# Mutating a minibinder against a Bdellovibrio DUF1440 protein

The target is a DUF1440 domain-containing protein from Bdellovibrio.

Target sequence: MNTLLRGLWAGVMATSSMTISLFQAFKSLPFLQKAPLPPALLSKEIGEKTGLAKNLTSQQQQMFTMVSHFGYGAAAGAVYAILASKVPGNPVVKGSLFGMGVWLASYYGLIPSMGLSTSAPNMTKKRNFMMFASHIVWGISLGYAEQELRRRGSKMLDGRRNPVLAK

Starting minibinder sequence: SARQRAYRAQLRAILDFLEEIERLEAGEPDPAERVRLIFLKQASPFARAHARTVLAMIVEDDGDDDEDVRRLRRVLQ

The predicted pose of the binder on its target:
Amino acid sequence: MNTLLRGLWAGVMATSSMTISLFQAFKSLPFLQKAPLPPALLSKEIGEKTGLAKNLTSQQQQMFTMVSHFGYGAAAGAVYAILASKVPGNPVVKGSLFGMGVWLASYYGLIPSMGLSTSAPNMTKKRNFMMFASHIVWGISLGYAEQELRRRGSKMLDGRRNPVLAK
Amino acid sequence: SARQRAYRAQLRAILDFLEEIERLEAGEPDPAERVRLIFLKQASPFARAHARTVLAMIVEDDGDDDEDVRRLRRVLQ
């Protein structure tokens, strides 16, 4: 499996873990329930500004949110696989540092520079901490997933027939 | 190992997520739960793809005689 495909899939796996973790936190913590989670807010803002997601039903908007959320995670995963796979070391450390970097670059750099309101300075400290922590979860998951896919080869992504599931 | 514990914990989190969707669909969700269910269902295909990948890892390492594997096969069928 080439580095790009490995990174894209590892990014999807990591984003899935992050999404599940955020959902569990959202369900369990009242302070998170006061507003939609940042991925939903960001995707709505971007969709409206670009015209890509105007006039959508609630279900269509949530699909746009999920596709955008996982698309961004997949793209970042590809960047990780290209950059971090050349550096020896612990996937937990490499992934955590990458996740911290992505959070910092996104919520203090890219989002404010695009004029979007869903940024770290515009959120409470509790919401900022939870988003930062979720990006650490994402980064650790990404490090492990990239390493496992590299170690095991491409049969995990074959999709055409999985003997485990085909019984 | 720490690696095996990590992907097992990840699998169980995915199972809890997918089973919650089943519970909400089987019951009578209130308006807030219904909004949440719509969100969960949009993420479900990605979570299922993730679960299939982790399942393949577990079977490769430990074989398919395992409660987590049986539980996941039921949810994914």

All structures and binding changes described here are computational predictions, unconfirmed by measurement.

## Trial 1: Aspartate in place of Val35, leucine in place of Ile38

The variant with aspartate in place of Val35 and leucine in place of Ile38, both in binder helix 2, is predicted to gain affinity. Ile38 rests against target Gln59, while leucine also reaches Gln62. Val35 only grazes that second glutamine, and aspartate makes no lasting contact. Leucine's shape may fit the glutamines better, though neither mutation is tested alone. This variant becomes the parent, the design on which further mutations are made.

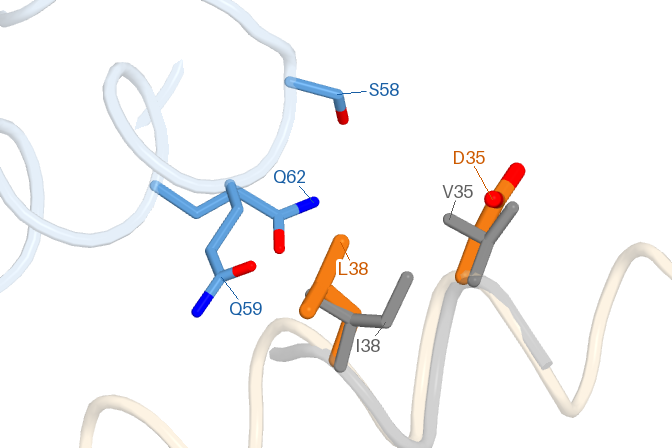
Leucine in place of Ile38 and aspartate in place of Val35, with old side chains gray, new ones orange, and target Ser58, Gln59 and Gln62 blue. In every panel, a dashed line is a polar contact in that particular model; the description keeps to bonds found in a majority of the models.

## Trial 2: Leucine in place of Tyr7

In the model, leucine in place of Tyr7 makes the binder about as sticky as before. This helix 1 tyrosine skims target Arg152, whereas leucine settles against Glu148. Losses elsewhere may offset that contact, including the hydrogen bond from binder His50 to the backbone of target Met13. The parent stays.

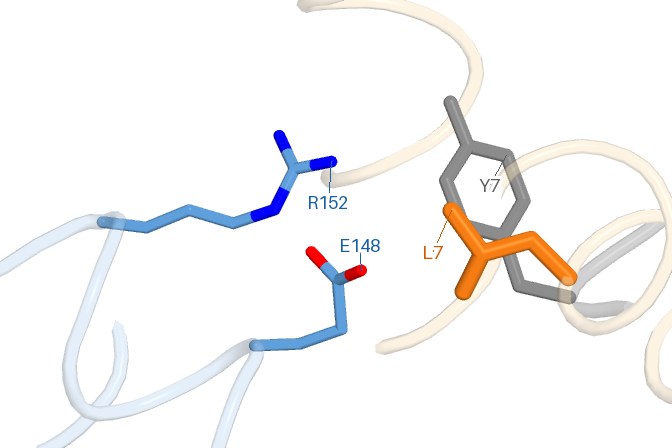
Leucine in place of Tyr7, with target Glu148 and Arg152.

## Trial 3: Leucine in place of Ala2

Relative to the parent, leucine in place of Ala2 lowers predicted affinity. Neither residue has a steady contact with the target, so the effect is probably indirect. Further along helix 1, Ala6 leaves target Tyr144 while Tyr7 meets target Glu148. The mutation is dropped.

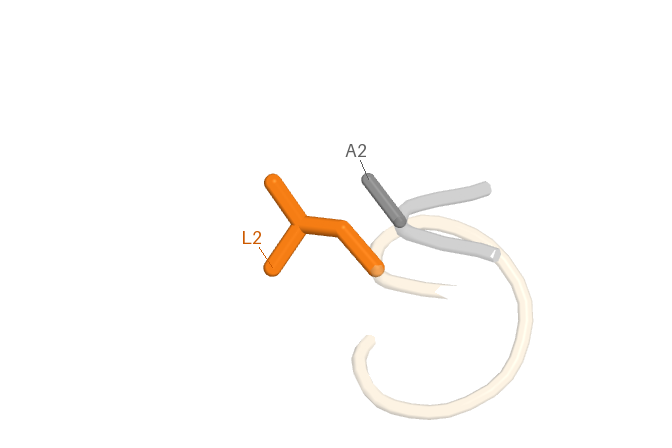
Leucine in place of Ala2, with no target residue near enough to draw.

## Trial 4: Histidine in place of Phe46

The variant with histidine in place of Phe46 is expected to lose a great deal of affinity. From helix 2, phenylalanine lies against target Met66 and Phe70, but histidine keeps only Phe70. Its smaller, more polar ring probably covers this hydrophobic patch poorly. Phe46 is retained.

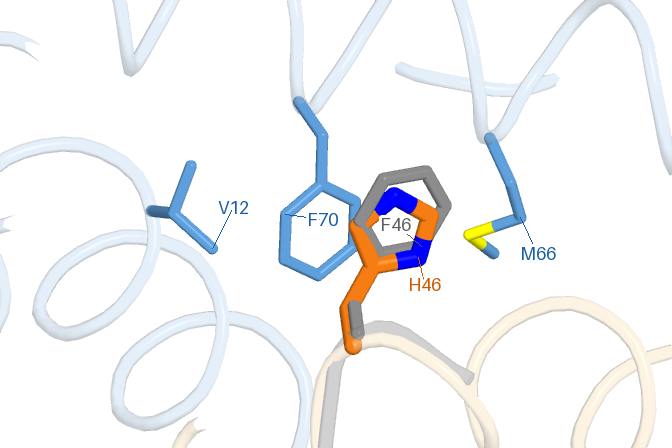
Histidine in place of Phe46, with target Val12, Met66 and Phe70.

## Trial 5: Leucine in place of Ala2, isoleucine in place of Leu38

Leucine in place of Ala2 and isoleucine in place of Leu38 render the modelled binder less sticky. Position 2 again has no steady partner, and binder Ala6 again leaves target Tyr144. Isoleucine gives up leucine's packing against target Gln59 and only brushes Gln62. Because the Ala2 mutation is unfavorable alone, isoleucine's share is uncertain. Neither is kept.

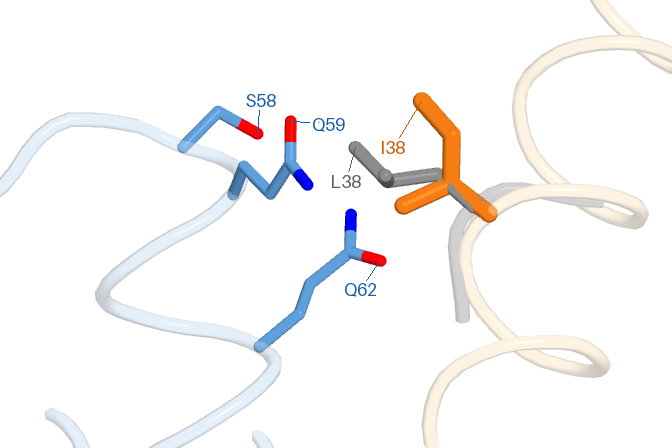
Isoleucine in place of Leu38, with target Ser58, Gln59 and Gln62.

## Trial 6: Valine in place of Phe46, tryptophan in place of Asp62

Against the parent, valine in place of Phe46 and tryptophan in place of Asp62 reduce computed affinity. Like histidine, valine holds target Phe70 but loses Met66, suggesting that position 46 needs reach as well as hydrophobicity. Later in helix 2, Asp62 grazes target Arg161, while tryptophan finds no stable partner. Either mutation could contribute, and both are discarded.

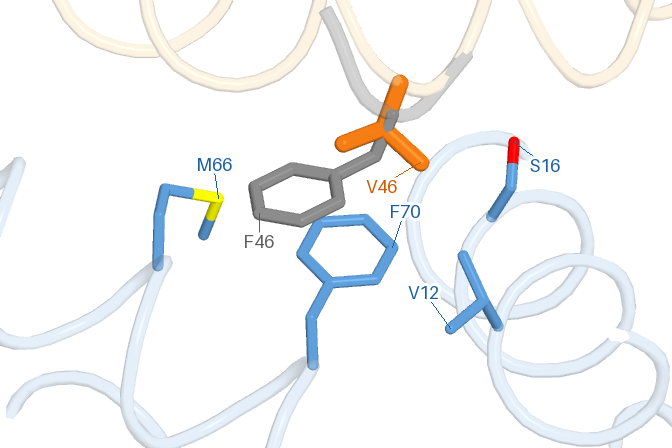
Valine in place of Phe46, with target Val12, Ser16, Met66 and Phe70.

## Trial 7: Glutamate in place of Ala56, asparagine in place of Asp61

The helix 2 variant with glutamate in place of Ala56 and asparagine in place of Asp61 is predicted to lose affinity sharply. Glutamate trades alanine's nonpolar contact with target Met156 for hydrogen bonds to target Asn162 and, through its own backbone, Arg152. Asparagine loses Asp61's salt bridge to target Arg152 and its contacts with Arg161 and Ala166. Removing that charge pair is a plausible cost, but the mutations are not separated. The parent stands.

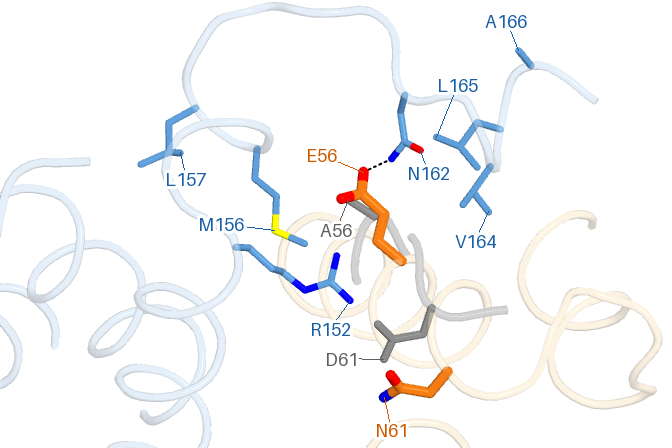
Glutamate in place of Ala56 and asparagine in place of Asp61, with target residues including Arg152, Met156, Asn162 and Ala166.

## Trial 8: Valine in place of Phe39

Valine in place of Phe39 leaves the binder's predicted stickiness about the same. This helix 2 phenylalanine touches target Phe23 and Met66, while valine reaches only Phe23. The large ring therefore seems dispensable here. The parent is unchanged.

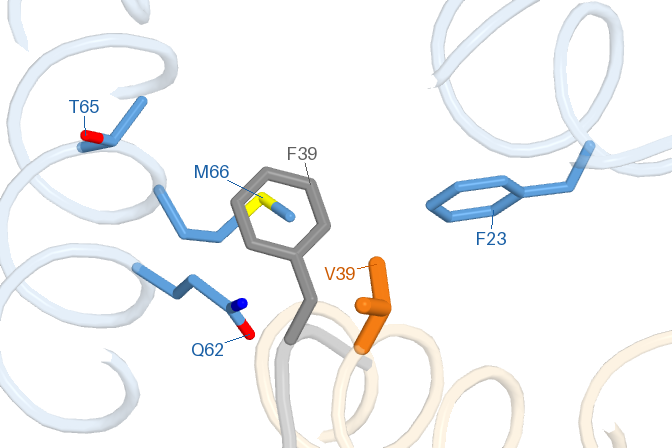
Valine in place of Phe39, with target Phe23, Gln62, Thr65 and Met66.

## Trial 9: Phenylalanine in place of Gln42, aspartate in place of Glu60

With the parent as baseline, phenylalanine in place of Gln42 and aspartate in place of Glu60 lower expected affinity. Both sit in helix 2. Phenylalanine keeps glutamine's contacts with target Gln62, Met63 and Met66, and adds Gln59. Aspartate loses all of Glu60's steady contacts, including the salt bridge to target Arg152, perhaps because it is shorter. The binder also shifts on the target, further blurring the cause. Neither mutation is adopted.

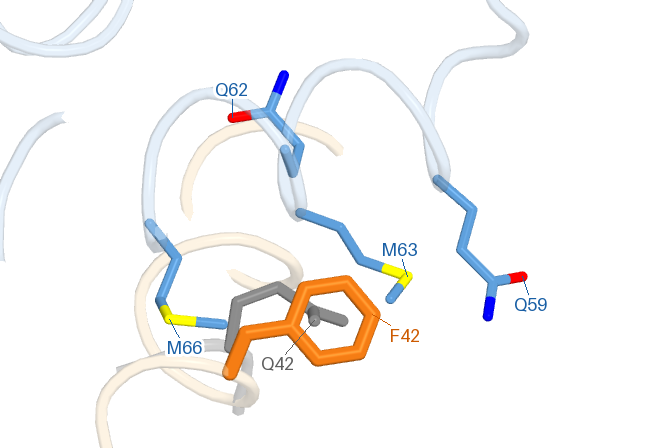
Phenylalanine in place of Gln42, with target Gln59, Gln62, Met63 and Met66.

## Trial 10: Alanine in place of Phe39

The variant with alanine in place of Phe39 is computed to gain affinity. Alanine gives up target Met66 but still touches Phe23, and its backbone forms a hydrogen bond to target Gln62. A small side chain may let the helix settle in a way that branched valine does not. However, the starting design makes that bond with Phe39, so it does not require alanine. This variant is the new parent.

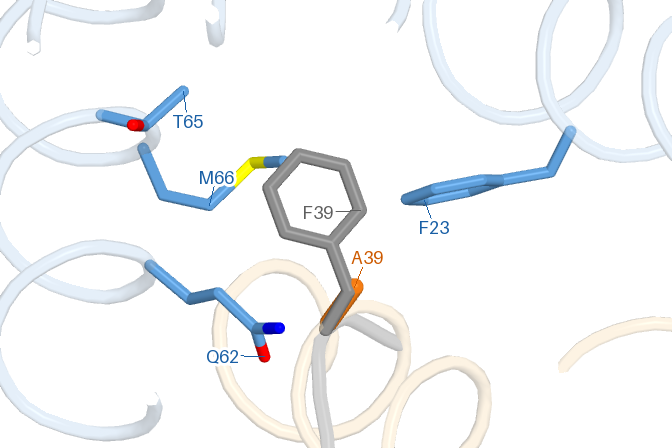
Alanine in place of Phe39, with target Phe23, Gln62, Thr65 and Met66.

## Trial 11: Leucine in place of Tyr7, valine in place of Ile14

Leucine in place of Tyr7 and valine in place of Ile14, both in helix 1, make the binder stickier in the model. Their own contacts do not explain why: position 7 still only skims the target, and valine exchanges isoleucine's packing against target Ile20 for glancing contact with Ser16 and Ile20. Elsewhere, binder Arg3, Phe46 and Met57 gain packing against target Arg151, Met66 and Leu149, respectively, which suggests a subtle resettling. Leu7 alone makes little difference in trial 2, hinting at a role for Val14, but that parent differs. Both mutations carry forward.

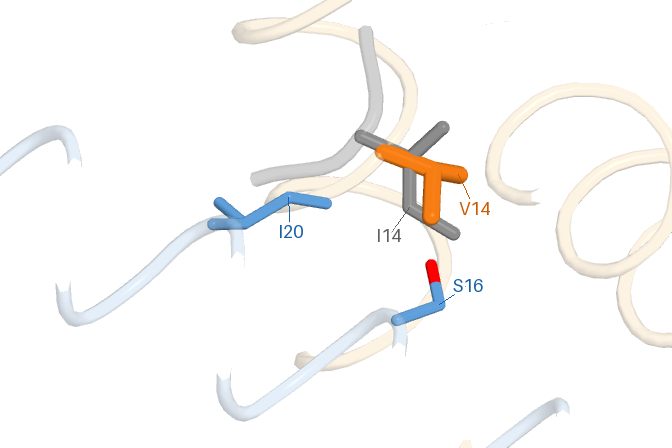
Valine in place of Ile14, with target Ser16 and Ile20.

## Trial 12: Tyrosine in place of Arg3, tryptophan in place of Val14

Compared with the new parent, tyrosine in place of Arg3 and tryptophan in place of Val14 greatly lower predicted affinity. Tyrosine lies against target Tyr144 and Glu148 but cannot replace arginine's salt bridge to that glutamate. Tryptophan presses on target Ile20, which valine only brushes, and binder Phe46 loses target Met66. Lost charge pairing, added bulk or both may unsettle helix 1. The parent is retained.

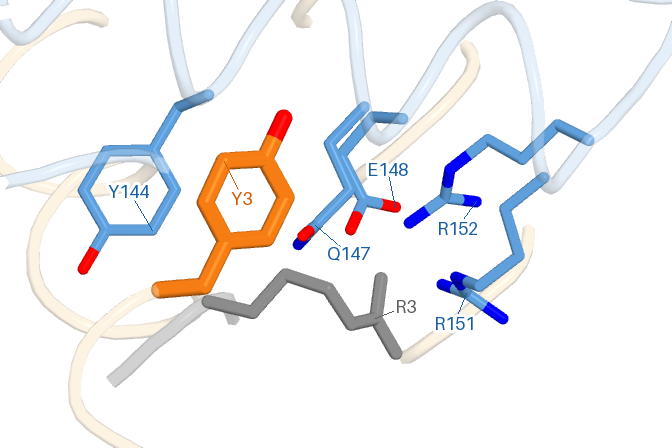
Tyrosine in place of Arg3, with target Tyr144, Gln147, Glu148, Arg151 and Arg152.

## Trial 13: Aspartate in place of Arg3, isoleucine in place of Phe17

The variant with aspartate in place of Arg3 and isoleucine in place of Phe17 is expected to bind far more weakly. Aspartate removes a positive charge from beside target Arg151 and Arg152, but replaces the salt bridge to Glu148 with likely repulsion. Also in helix 1, isoleucine keeps target Ile20 but loses phenylalanine's aromatic contact with Phe23. Both changes could be costly, and neither is kept.

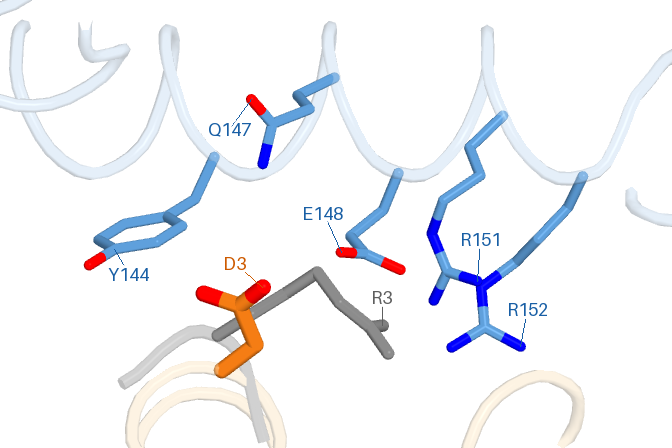
Aspartate in place of Arg3, with target Tyr144, Gln147, Glu148, Arg151 and Arg152.

## Trial 14: Methionine in place of Leu7, phenylalanine in place of Leu40

Methionine in place of Leu7 and phenylalanine in place of Leu40 are predicted to make the binder less sticky. Position 7 grazes target Arg152 either way. In helix 2, Leu40 rests on target Phe23, and phenylalanine adds target Thr19, Leu22, Phe26 and Leu37. Meanwhile, binder Arg3 and Ala6 lose their packing against target Arg151 and Tyr144, so accommodating the ring may compromise the fit elsewhere. The parent stays.

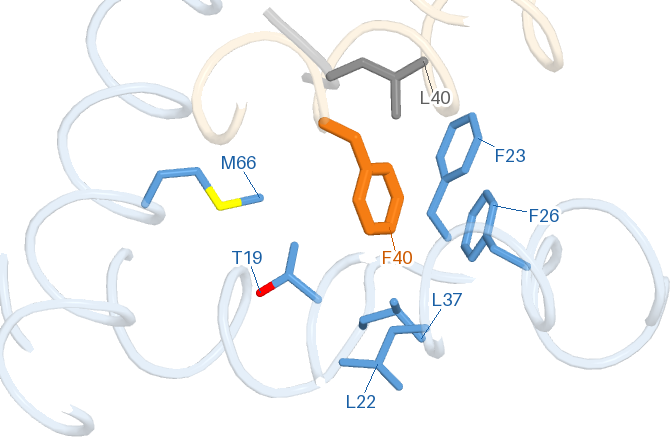
Phenylalanine in place of Leu40, with target Thr19, Leu22, Phe23, Phe26, Leu37 and Met66.

## Trial 15: Lysine in place of Ala43

Relative to the parent, lysine in place of Ala43 reduces modelled affinity. Alanine lightly touches target Thr19, Phe23 and Met66, and lysine packs against them, bringing bulk and charge into a largely nonpolar spot. Its helix 2 neighbors Leu38, Ala39 and Gln42 lose contacts with target Gln59, Gln62 and Met63, respectively, as though lysine were wedging the helix away. The mutation is dropped.

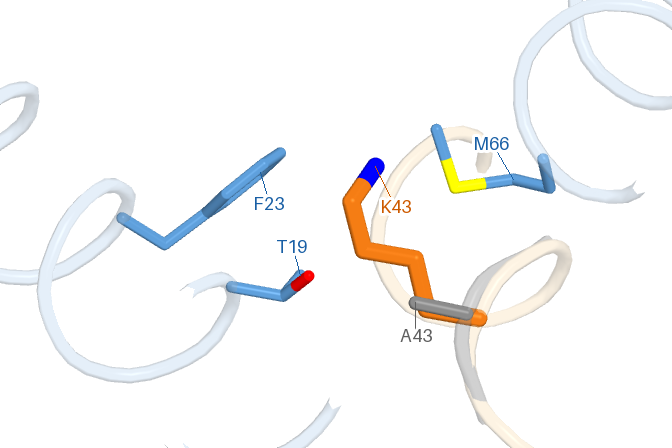
Lysine in place of Ala43, with target Thr19, Phe23 and Met66.

## The final design

The best design is the trial 11 variant, which carries Leu7, Val14, Asp35, Leu38 and Ala39. It is predicted to bind far better than the starting design, and its interface is modelled with confidence.

Final sequence: SARQRALRAQLRAVLDFLEEIERLEAGEPDPAERDRLLALKQASPFARAHARTVLAMIVEDDGDDDEDVRRLRRVLQ

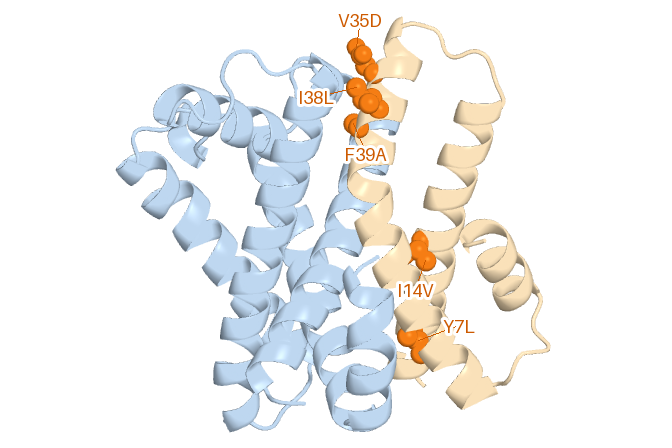
The final complex, with the target pale blue, the binder pale orange and side chains that differ from the start as orange spheres.

## What this target wants from a binder

The predictions favor nonpolar packing along the target's helices. Binder Phe46 supplies a large hydrophobic ring for target Met66 and Phe70. Binder Phe17 and Leu40 cover target Phe23, while binder Leu38 and Gln42 fit around target Gln62. Binder His50 and Thr53 hydrogen-bond to target Ser16 and Trp9, though no trial tests their importance.

The favored designs also keep their salt bridges: binder Arg3 with target Glu148, binder Glu60 and Asp61 with target Arg152, and the untested binder Glu20 with target Lys27. They carry small side chains at binder positions 14, 39 and 43.

The predictions argue against a smaller or more polar residue at binder position 46, lysine at 43 and leucine at 2. Paired mutations also caution against removing the charges at 3 and 61, shortening Glu60, or adding bulk at 14 and 40. Extra contacts at one position are no guarantee of better predicted binding, especially when others are lost elsewhere.